# A Nanobody Against a DUF1488 Domain-Containing Protein

The starting design was a 120-residue nanobody modelled against a DUF1488 domain-containing protein from Pseudomonadota, where it lay across a helical surface and an adjoining loop.

Target sequence: MMAGTKLLLETLRLADGGRVVCEVSAPDGSRAVSVIEASFFEEFIGGPKAEMTPQRQSRIVRENMGYLESEAERLWRQGARELVIR

Starting nanobody: QVQLQESGGGLVQPGGSLRLSCTASESLSSFSSVGWYRQISGKERELVARIFIRFGSADYSDSVKGRFTITRDNTKNTVYLQMNSLKRGDTAVYYCNARRRGTSSGEYIWGQGTQVTVSS

Co-folded model of the target and the binder:
């Protein structure tokens, strides 16, 4: 397997409590669900655009895909199958 | 008590470059973000650039994108702001700012500021 865990951005959706849910393609080719918790987005509070809108959350995910994919892979390899990223 | 020491400001011609440095008195890993705000005379402080220590990504204001680059050196507890293609509108006091990790939102640590003046 040459590619590791990949976020499937076409599956990205907003969930209650300021969370973002996005499916991932795991190293074995299976699909898993990643849940990106509100606490992850809280680190991006402030800056030139102050409001945490759904559009801003989507941008943050895209701009941090490397980190999120690395965290998802770490959790998956540790045995998690619902990949909670905080 | 965390301290932030800025350096690198000064006077430069339009189109010139400067590099600001900000050295923290402790490991950068204790912060969620480190970056730079500026205060243009008569205006409120505004974000220029910040690097998110845990994530490695950076956030830039639209007015500086493509001209300024923020980087870090963890071994020196230092963050750098490379400012290229400087314009007169970049004249301001530049403040290093760090946000501590693991605290309630809004806890910011500020440097004393360094003047950048872009003038012919």
């Amino acid at each position: 397997m040459m590619a590791g865990t990949k976020l499937l951005l076409e599956t990205l959706r907003l969930a209650d409590g300021g969370r973002v849910v996005c499916e991932v393609s795991a190293p074995d080719g299976s699909r898993a669900v990643s849940v990106i918790e509100a606490s992850f987005f809280e680190e991006f509070i402030g800056g030139p655009k102050a409001e945490m809108t759904p559009q801003r959350q989507s941008r943050i995910v895209r701009e941090n895909m490397g980190y999120l994919e690395s965290e998802a892979e770490r959790l998956w390899r540790q045995g998690a199958r619902e990949l909670v990223i905080r | 008590q965390v301290q932030l020491q800025e350096s690198g400001g000064g006077l430069v011609q339009p189109g010139g470059s400067l590099r600001l440095s900000c050295t923290a008195s402790e490991s950068l890993s204790s912060f969620s973000s480190v970056g730079w705000y500026r205060q243009i005379s008569g205006k409120e402080r505004e974000l220029v650039a910040r690097i998110f220590i845990r994530f490695g990504s950076a956030d830039y204001s639209d007015s500086v994108k493509g001209r300024f680059t923020i980087t870090r050196d963890n071994t020196k507890n230092t963050v750098y702001l490379q400012m290229n293609s400087l314009k007169r509108g970049d004249t301001a006091v530049y403040y290093c700012n760090a946000r501590r990790r693991g605290t309630s939102s809004g806890e910011y640590i500020w440097g004393q500021g360094t003047q950048v003046t872009v003038s012919s």

Numbering is sequential along each chain and follows no antibody scheme. The binder's second complementarity-determining region (CDR2) supplied most contacts. Its Phe52 and Phe55 rested on target Phe44, and its Arg54 formed a salt bridge with target Glu43. From CDR3, Arg99 hydrogen-bonded to the backbone of target Glu42.

Nothing was measured in a laboratory: all structures and outcomes were computed predictions. Each variant carried one swap in the parent sequence, meaning the best binder design up to that point.

## CDR1 and CDR3

In the computational screen, serine 32 to leucine was predicted to weaken binding greatly. Binder Ser32 had only grazed target Glu43, and with leucine the nanobody could not be placed reliably. So slight an original contact did not explain the drop.

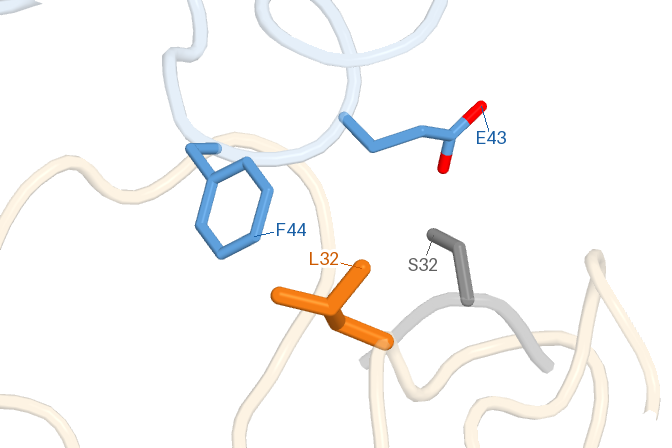
Serine 32 to leucine near target Glu43 and Phe44, with the old side chain gray, the new one orange and target residues blue. Each close-up shows one of several predicted models, with close polar atoms joined by dashes; the description keeps to bonds found in a majority of the models.

Against the target, the arginine 100 to leucine variant was predicted to perform about on par with the parent sequence. Neither side chain made lasting contact from this CDR3 position, which probably explained why the charge was dispensable. Arginine stayed.

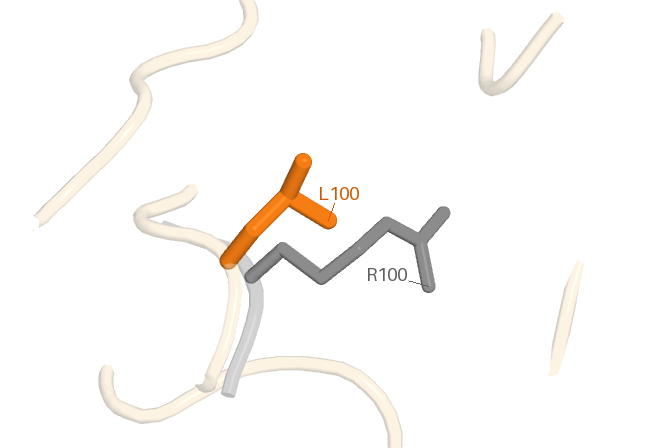
Arginine 100 to leucine, with no target residue near enough to draw.

Relative to the parent sequence, serine 32 to tyrosine seemed to favor complex formation in the model. The larger side chain lay against target Glu42 and Glu43, and the binder shifted. Its Arg54 gained packing on target Glu43 and a hydrogen bond to target Tyr67, while its Tyr108 met target Gly47. In exchange, binder Leu47 left target Pro48, and binder Arg50 lost its hydrogen bonds to the target backbone at Phe44 and Ile45. The gains apparently outweighed the losses, and Tyr32 was carried forward.

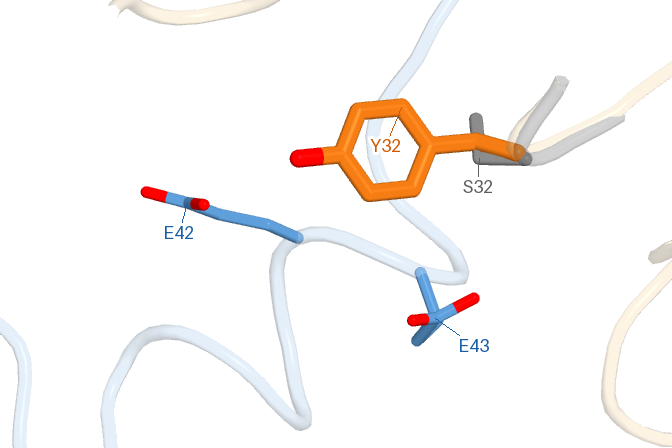
Serine 32 to tyrosine beside target Glu42 and Glu43, with the old binder laid onto the new pose.

## The helix around target Glu43 and Phe44

Carrying arginine 54 to threonine, the binder was severely impaired in predicted binding. Its Arg54 had paired with target Glu43 and hydrogen-bonded to target Tyr67 and the backbone of target Arg86. Short, neutral threonine presumably could not span these partners, and no dependable complex emerged.

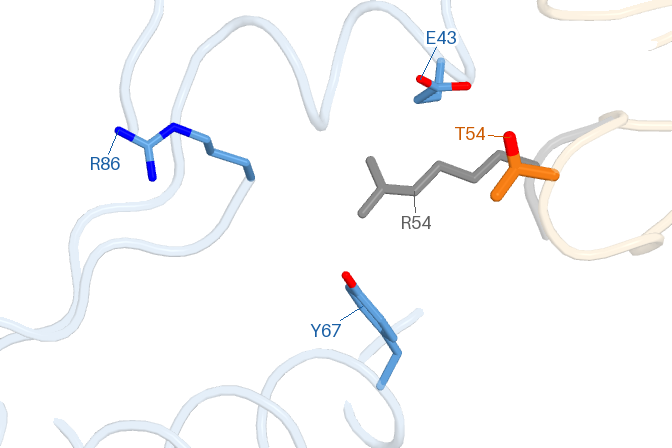
Arginine 54 to threonine, overlaid on the earlier pose with target Glu43, Tyr67 and Arg86.

Tyrosine 32 to phenylalanine was predicted to weaken binding sharply. Binder Tyr32 had rested on target Glu42 and Glu43, and removing just its hydroxyl left the docking uncertain. Since leucine had also fared badly, this acidic patch may have preferred a polar group, although no specific hydrogen bond was identified.

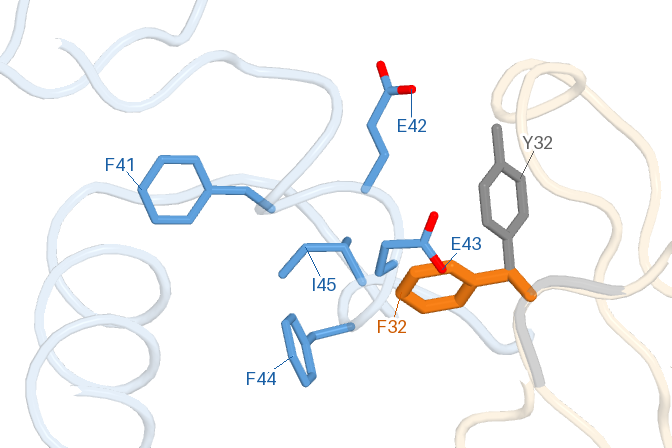
Tyrosine 32 to phenylalanine, overlaid on the earlier pose with target Phe41 through Ile45.

The phenylalanine 55 to threonine variant performed worse than the parent sequence in the calculations. The ring had nestled among target Phe40, Glu43, Phe44 and Tyr67, whereas threonine held no stable contact and the binder sat differently. A small polar side chain was probably a poor match for that largely aromatic surface.

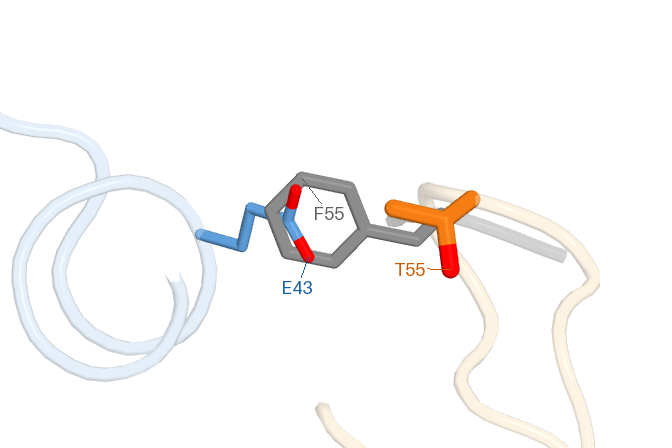
Phenylalanine 55 to threonine near target Glu43, with the old binder laid onto the new pose.

Phenylalanine 52 to methionine seemed to disfavor the modelled complex strongly. Binder Phe52 had leaned on target Phe44, and methionine yielded no trustworthy arrangement. Because methionine is also hydrophobic, the result suggested a need for the flat, rigid ring.

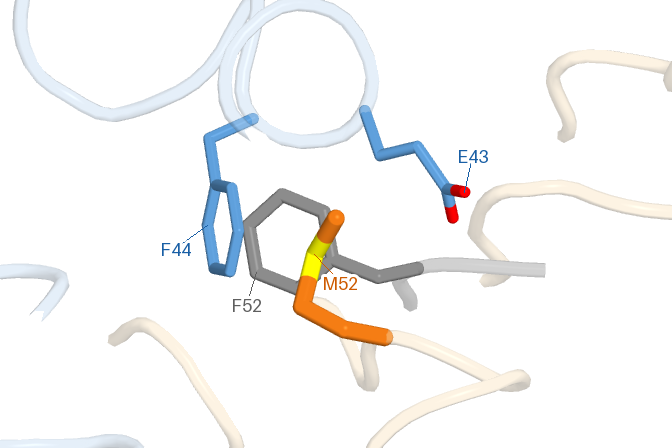
Phenylalanine 52 to methionine near target Glu43 and Phe44.

## The target's glycine loop and the adjoining helix

With tyrosine 108 changed to aspartate, the binder's computed binding fell far below that of the parent sequence. The CDR3 ring had covered target Gly46 and Gly47, and without it the binder's position was unresolved. Glycines leave their backbone open to a broad side chain, a role that small, charged aspartate was unlikely to fill.

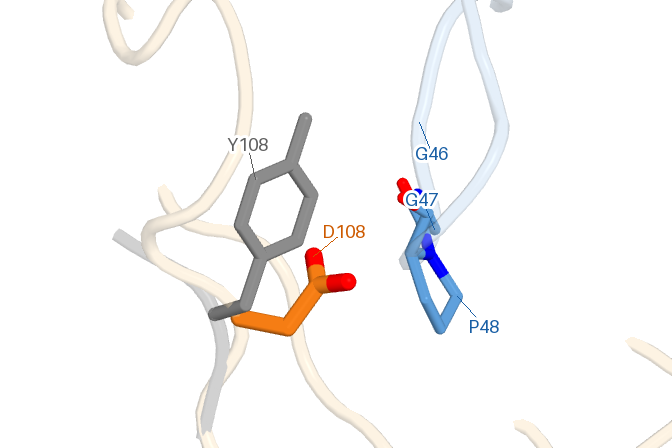
Tyrosine 108 to aspartate, overlaid on the earlier pose with target Gly46, Gly47 and Pro48.

In the screen, asparagine 97 to threonine was predicted to weaken binding. Neither residue touched the target consistently. Elsewhere, binder Ser57 gained a hydrogen bond to target Asn64 and binder Arg99 a salt bridge to target Glu42, so the contacts did not account for the decline.

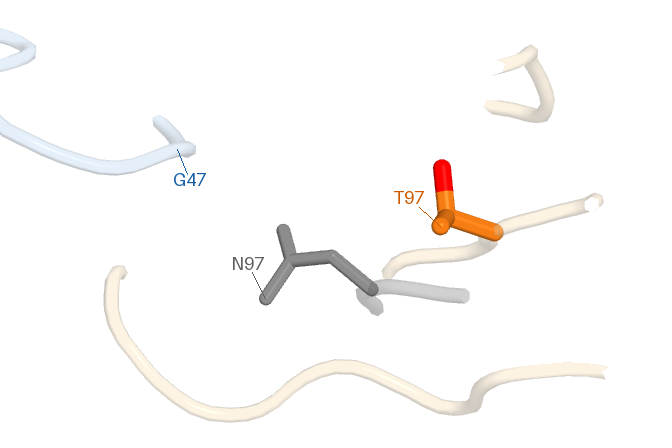
Asparagine 97 to threonine near target Gly47.

Against the target, the serine 57 to proline variant was computed to perform far worse than the parent sequence. Binder Ser57 had merely brushed target Phe44, yet proline left no credible placement. Proline restricts the backbone and lacks an amide hydrogen, so it may have distorted the loop presenting binder Arg54 and Phe55.

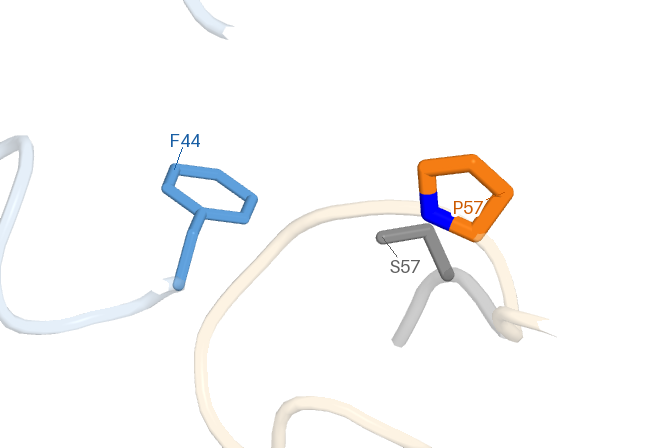
Serine 57 to proline, overlaid on the earlier pose with target Phe44.

Relative to the parent sequence, arginine 54 to asparagine appeared to disfavor complex formation heavily in the model. Arginine's network with target Glu43, Tyr67 and Arg86 gave way to an ill-defined complex. Asparagine can form hydrogen bonds, as threonine can, so polarity seemed insufficient without arginine's reach and charge.

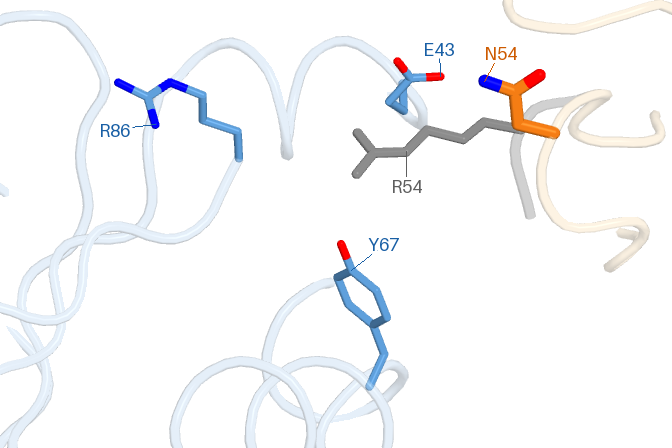
Arginine 54 to asparagine, overlaid on the earlier pose with target Glu43, Tyr67 and Arg86.

Carrying asparagine 97 to methionine, the binder was improved in predicted binding. Where asparagine had made no lasting contact, methionine lightly touched target Gly46, Gly47 and Pro48. Binder Ser33 gained a hydrogen bond to the backbone of target Gly46, and salt bridges joined binder Asp59 to target Arg56 and binder Arg99 to target Glu42. That last bridge had also appeared with threonine, so it was unlikely to explain the gain alone. Methionine's greater length may have helped seat the target loop. Met97 joined Tyr32 in the parent sequence.

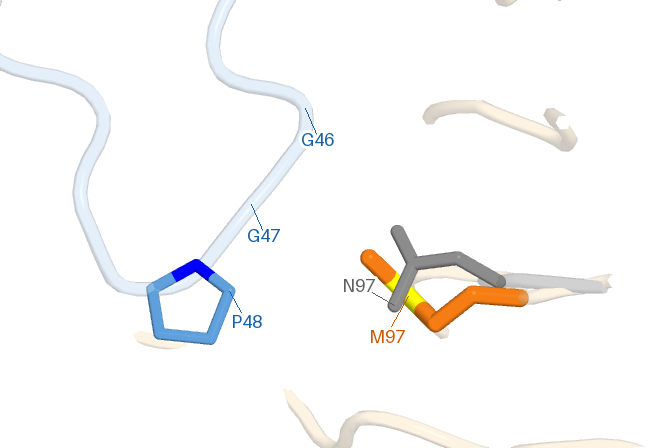
Asparagine 97 to methionine beside target Gly46, Gly47 and Pro48.

Phenylalanine 52 to aspartate was predicted to weaken binding drastically. The swap removed the ring that had met target Phe44, and no reliable docking remained. Burying a charge there was probably costly, though the earlier methionine variant suggested that losing the ring was damaging enough.

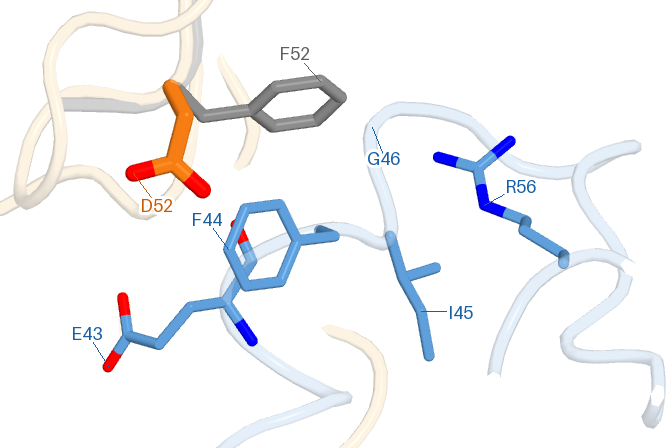
Phenylalanine 52 to aspartate, overlaid on the earlier pose with target Glu43 through Gly46 and Arg56.

## CDR3 at target Glu42

The arginine 99 to lysine variant performed far worse than the parent sequence in the predictions. Binder Arg99 had formed a salt bridge with target Glu42, hydrogen-bonded to the target backbone at Glu42 and Ile45, and lain against target Ile45 and Gly46. Lysine kept the charge but gave no convincing complex, pointing to a need for arginine's flat guanidinium group, which donates hydrogen bonds over a wider span.

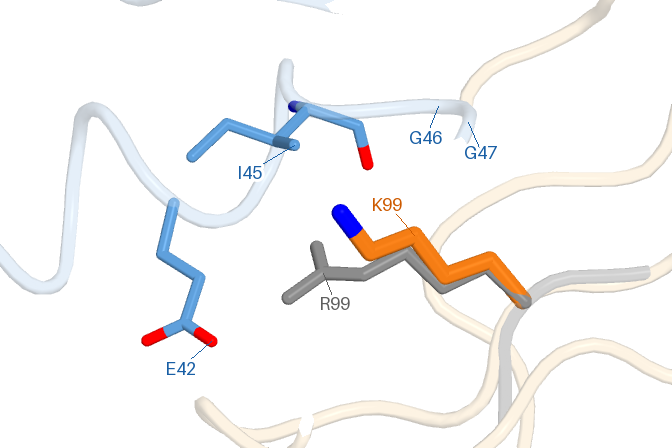
Arginine 99 to lysine, overlaid on the earlier pose with target Glu42, Ile45, Gly46 and Gly47.

Arginine 99 to leucine seemed to disfavor the modelled complex strongly. Leucine might have suited target Ile45, but its side chain could replace neither the salt bridge nor the hydrogen bonds, and the binder's placement became uncertain.

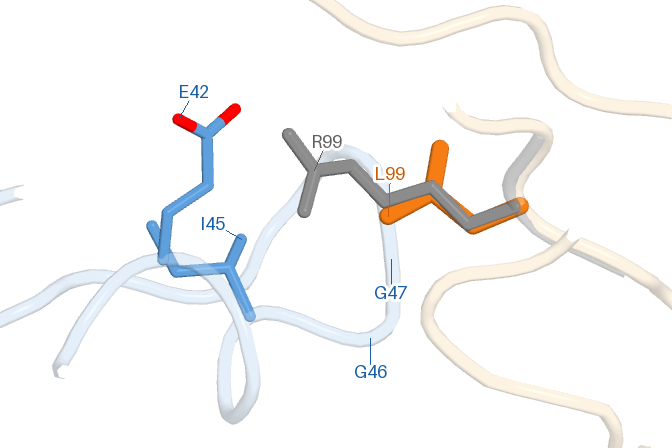
Arginine 99 to leucine, overlaid on the earlier pose with target Glu42, Ile45, Gly46 and Gly47.

With arginine 99 changed to tyrosine, the binder was greatly impaired in expected binding. Tyrosine offered a flat surface and a hydroxyl but no positive charge for target Glu42, and no clear binding mode emerged. Together, these swaps suggested that the site needed charge, shape and hydrogen bonding at once.

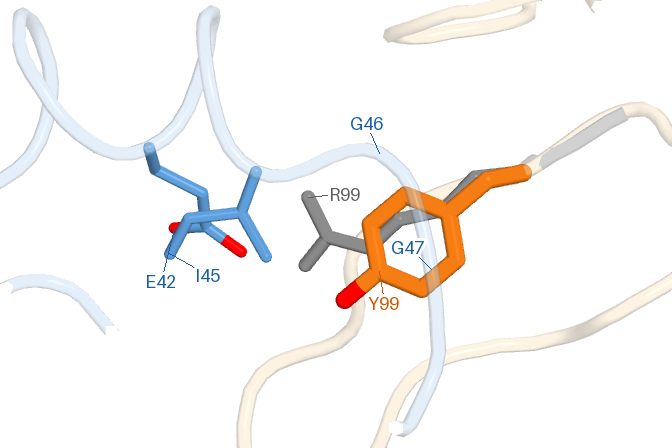
Arginine 99 to tyrosine, overlaid on the earlier pose with target Glu42, Ile45, Gly46 and Gly47.

## The CDR2 face and the CDR3 tip

In the screen, arginine 50 to proline was predicted to strengthen binding. Both residues rested on target Gly46, but arginine had also held a positive charge near target Arg56. After the swap, binder Asp59 gained a salt bridge with target Arg59. Binder Ser33 lost its hydrogen bond to target Gly46, while binder Arg99 lost its packing there and its hydrogen bond to the backbone of target Ile45. Reduced repulsion and the new charge pair plausibly outweighed these losses. Pro50 was carried forward.

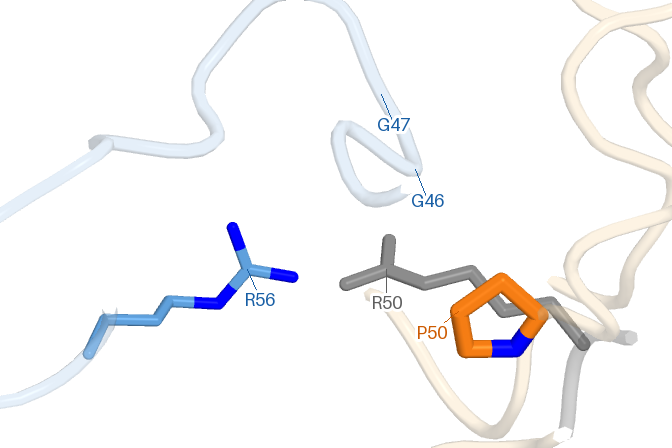
Arginine 50 to proline near target Gly46, Gly47 and Arg56.

Against the target, the phenylalanine 55 to leucine variant was predicted to perform worse than the parent sequence. Leucine still touched target Phe40, Phe44 and Tyr67, but traded target Glu43 for Asn64. As with threonine, the result suggested that an aromatic ring fitted this cluster better.

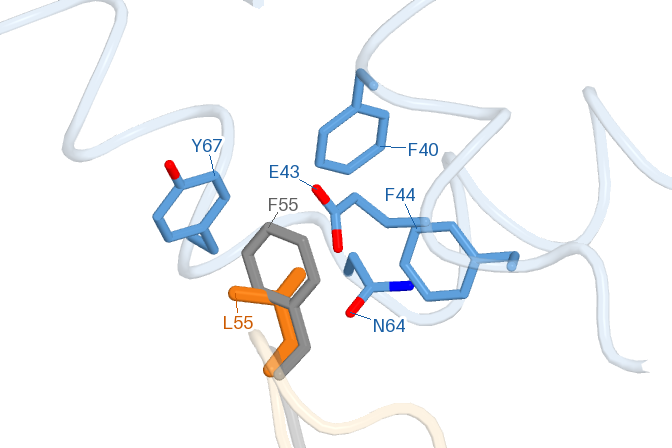
Phenylalanine 55 to leucine among target Phe40, Glu43, Phe44, Asn64 and Tyr67.

Carrying threonine 103 to aspartate, the binder was essentially unchanged in predicted binding. Neither residue engaged the target steadily, so the added charge probably had little to act on. The swap was not kept.

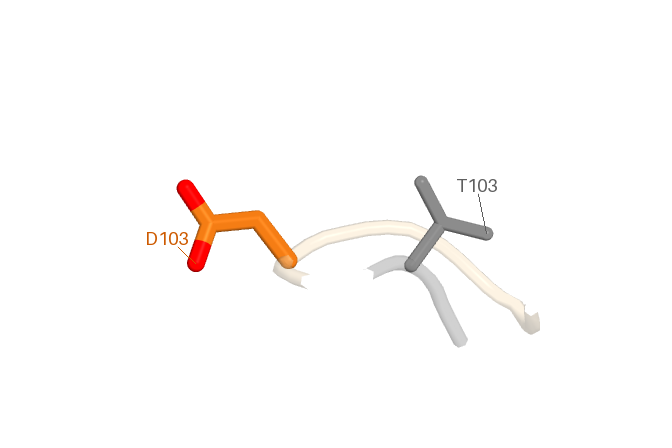
Threonine 103 to aspartate, with no target residue near enough to draw.

## The whole interface

The best design combined serine 32 to tyrosine, asparagine 97 to methionine and arginine 50 to proline. It was predicted to bind far better than the starting nanobody, with a confidently modelled interface.

Final nanobody: QVQLQESGGGLVQPGGSLRLSCTASESLSSFYSVGWYRQISGKERELVAPIFIRFGSADYSDSVKGRFTITRDNTKNTVYLQMNSLKRGDTAVYYCMARRRGTSSGEYIWGQGTQVTVSS

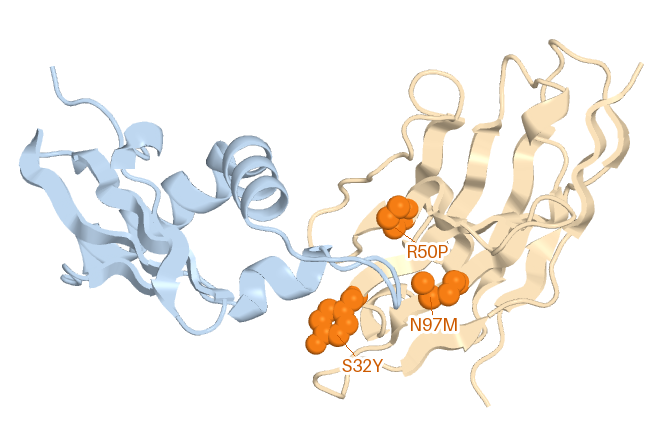
The final complex, with the target pale blue, the binder pale orange and side chains that differ from the start as orange spheres.

The predictions favored a binder that met the target's acidic and aromatic helix with arginines and rings. On the binder, that meant Arg54 and Arg99 for target Glu43 and Glu42 respectively, Tyr32 across both glutamates, and Phe52 and Phe55 around target Phe44. The target's glycine loop suited binder Tyr108, Met97 and Pro50, while target Arg56 and Arg59 paired with binder Asp59. Further salt bridges linked binder Glu44 to target Lys49 and binder Arg101 to target Glu43, although these binder positions, like Asp59, were never varied.

The predictions disfavored replacing the binder's arginines at 54 and 99, removing its rings at 52, 55 and 108, or dropping the hydroxyl at 32. They also argued against proline at 57, threonine at 97 and, probably, a positive charge at 50. Binder positions 100 and 103, which lacked stable target contacts, tolerated the swaps tried.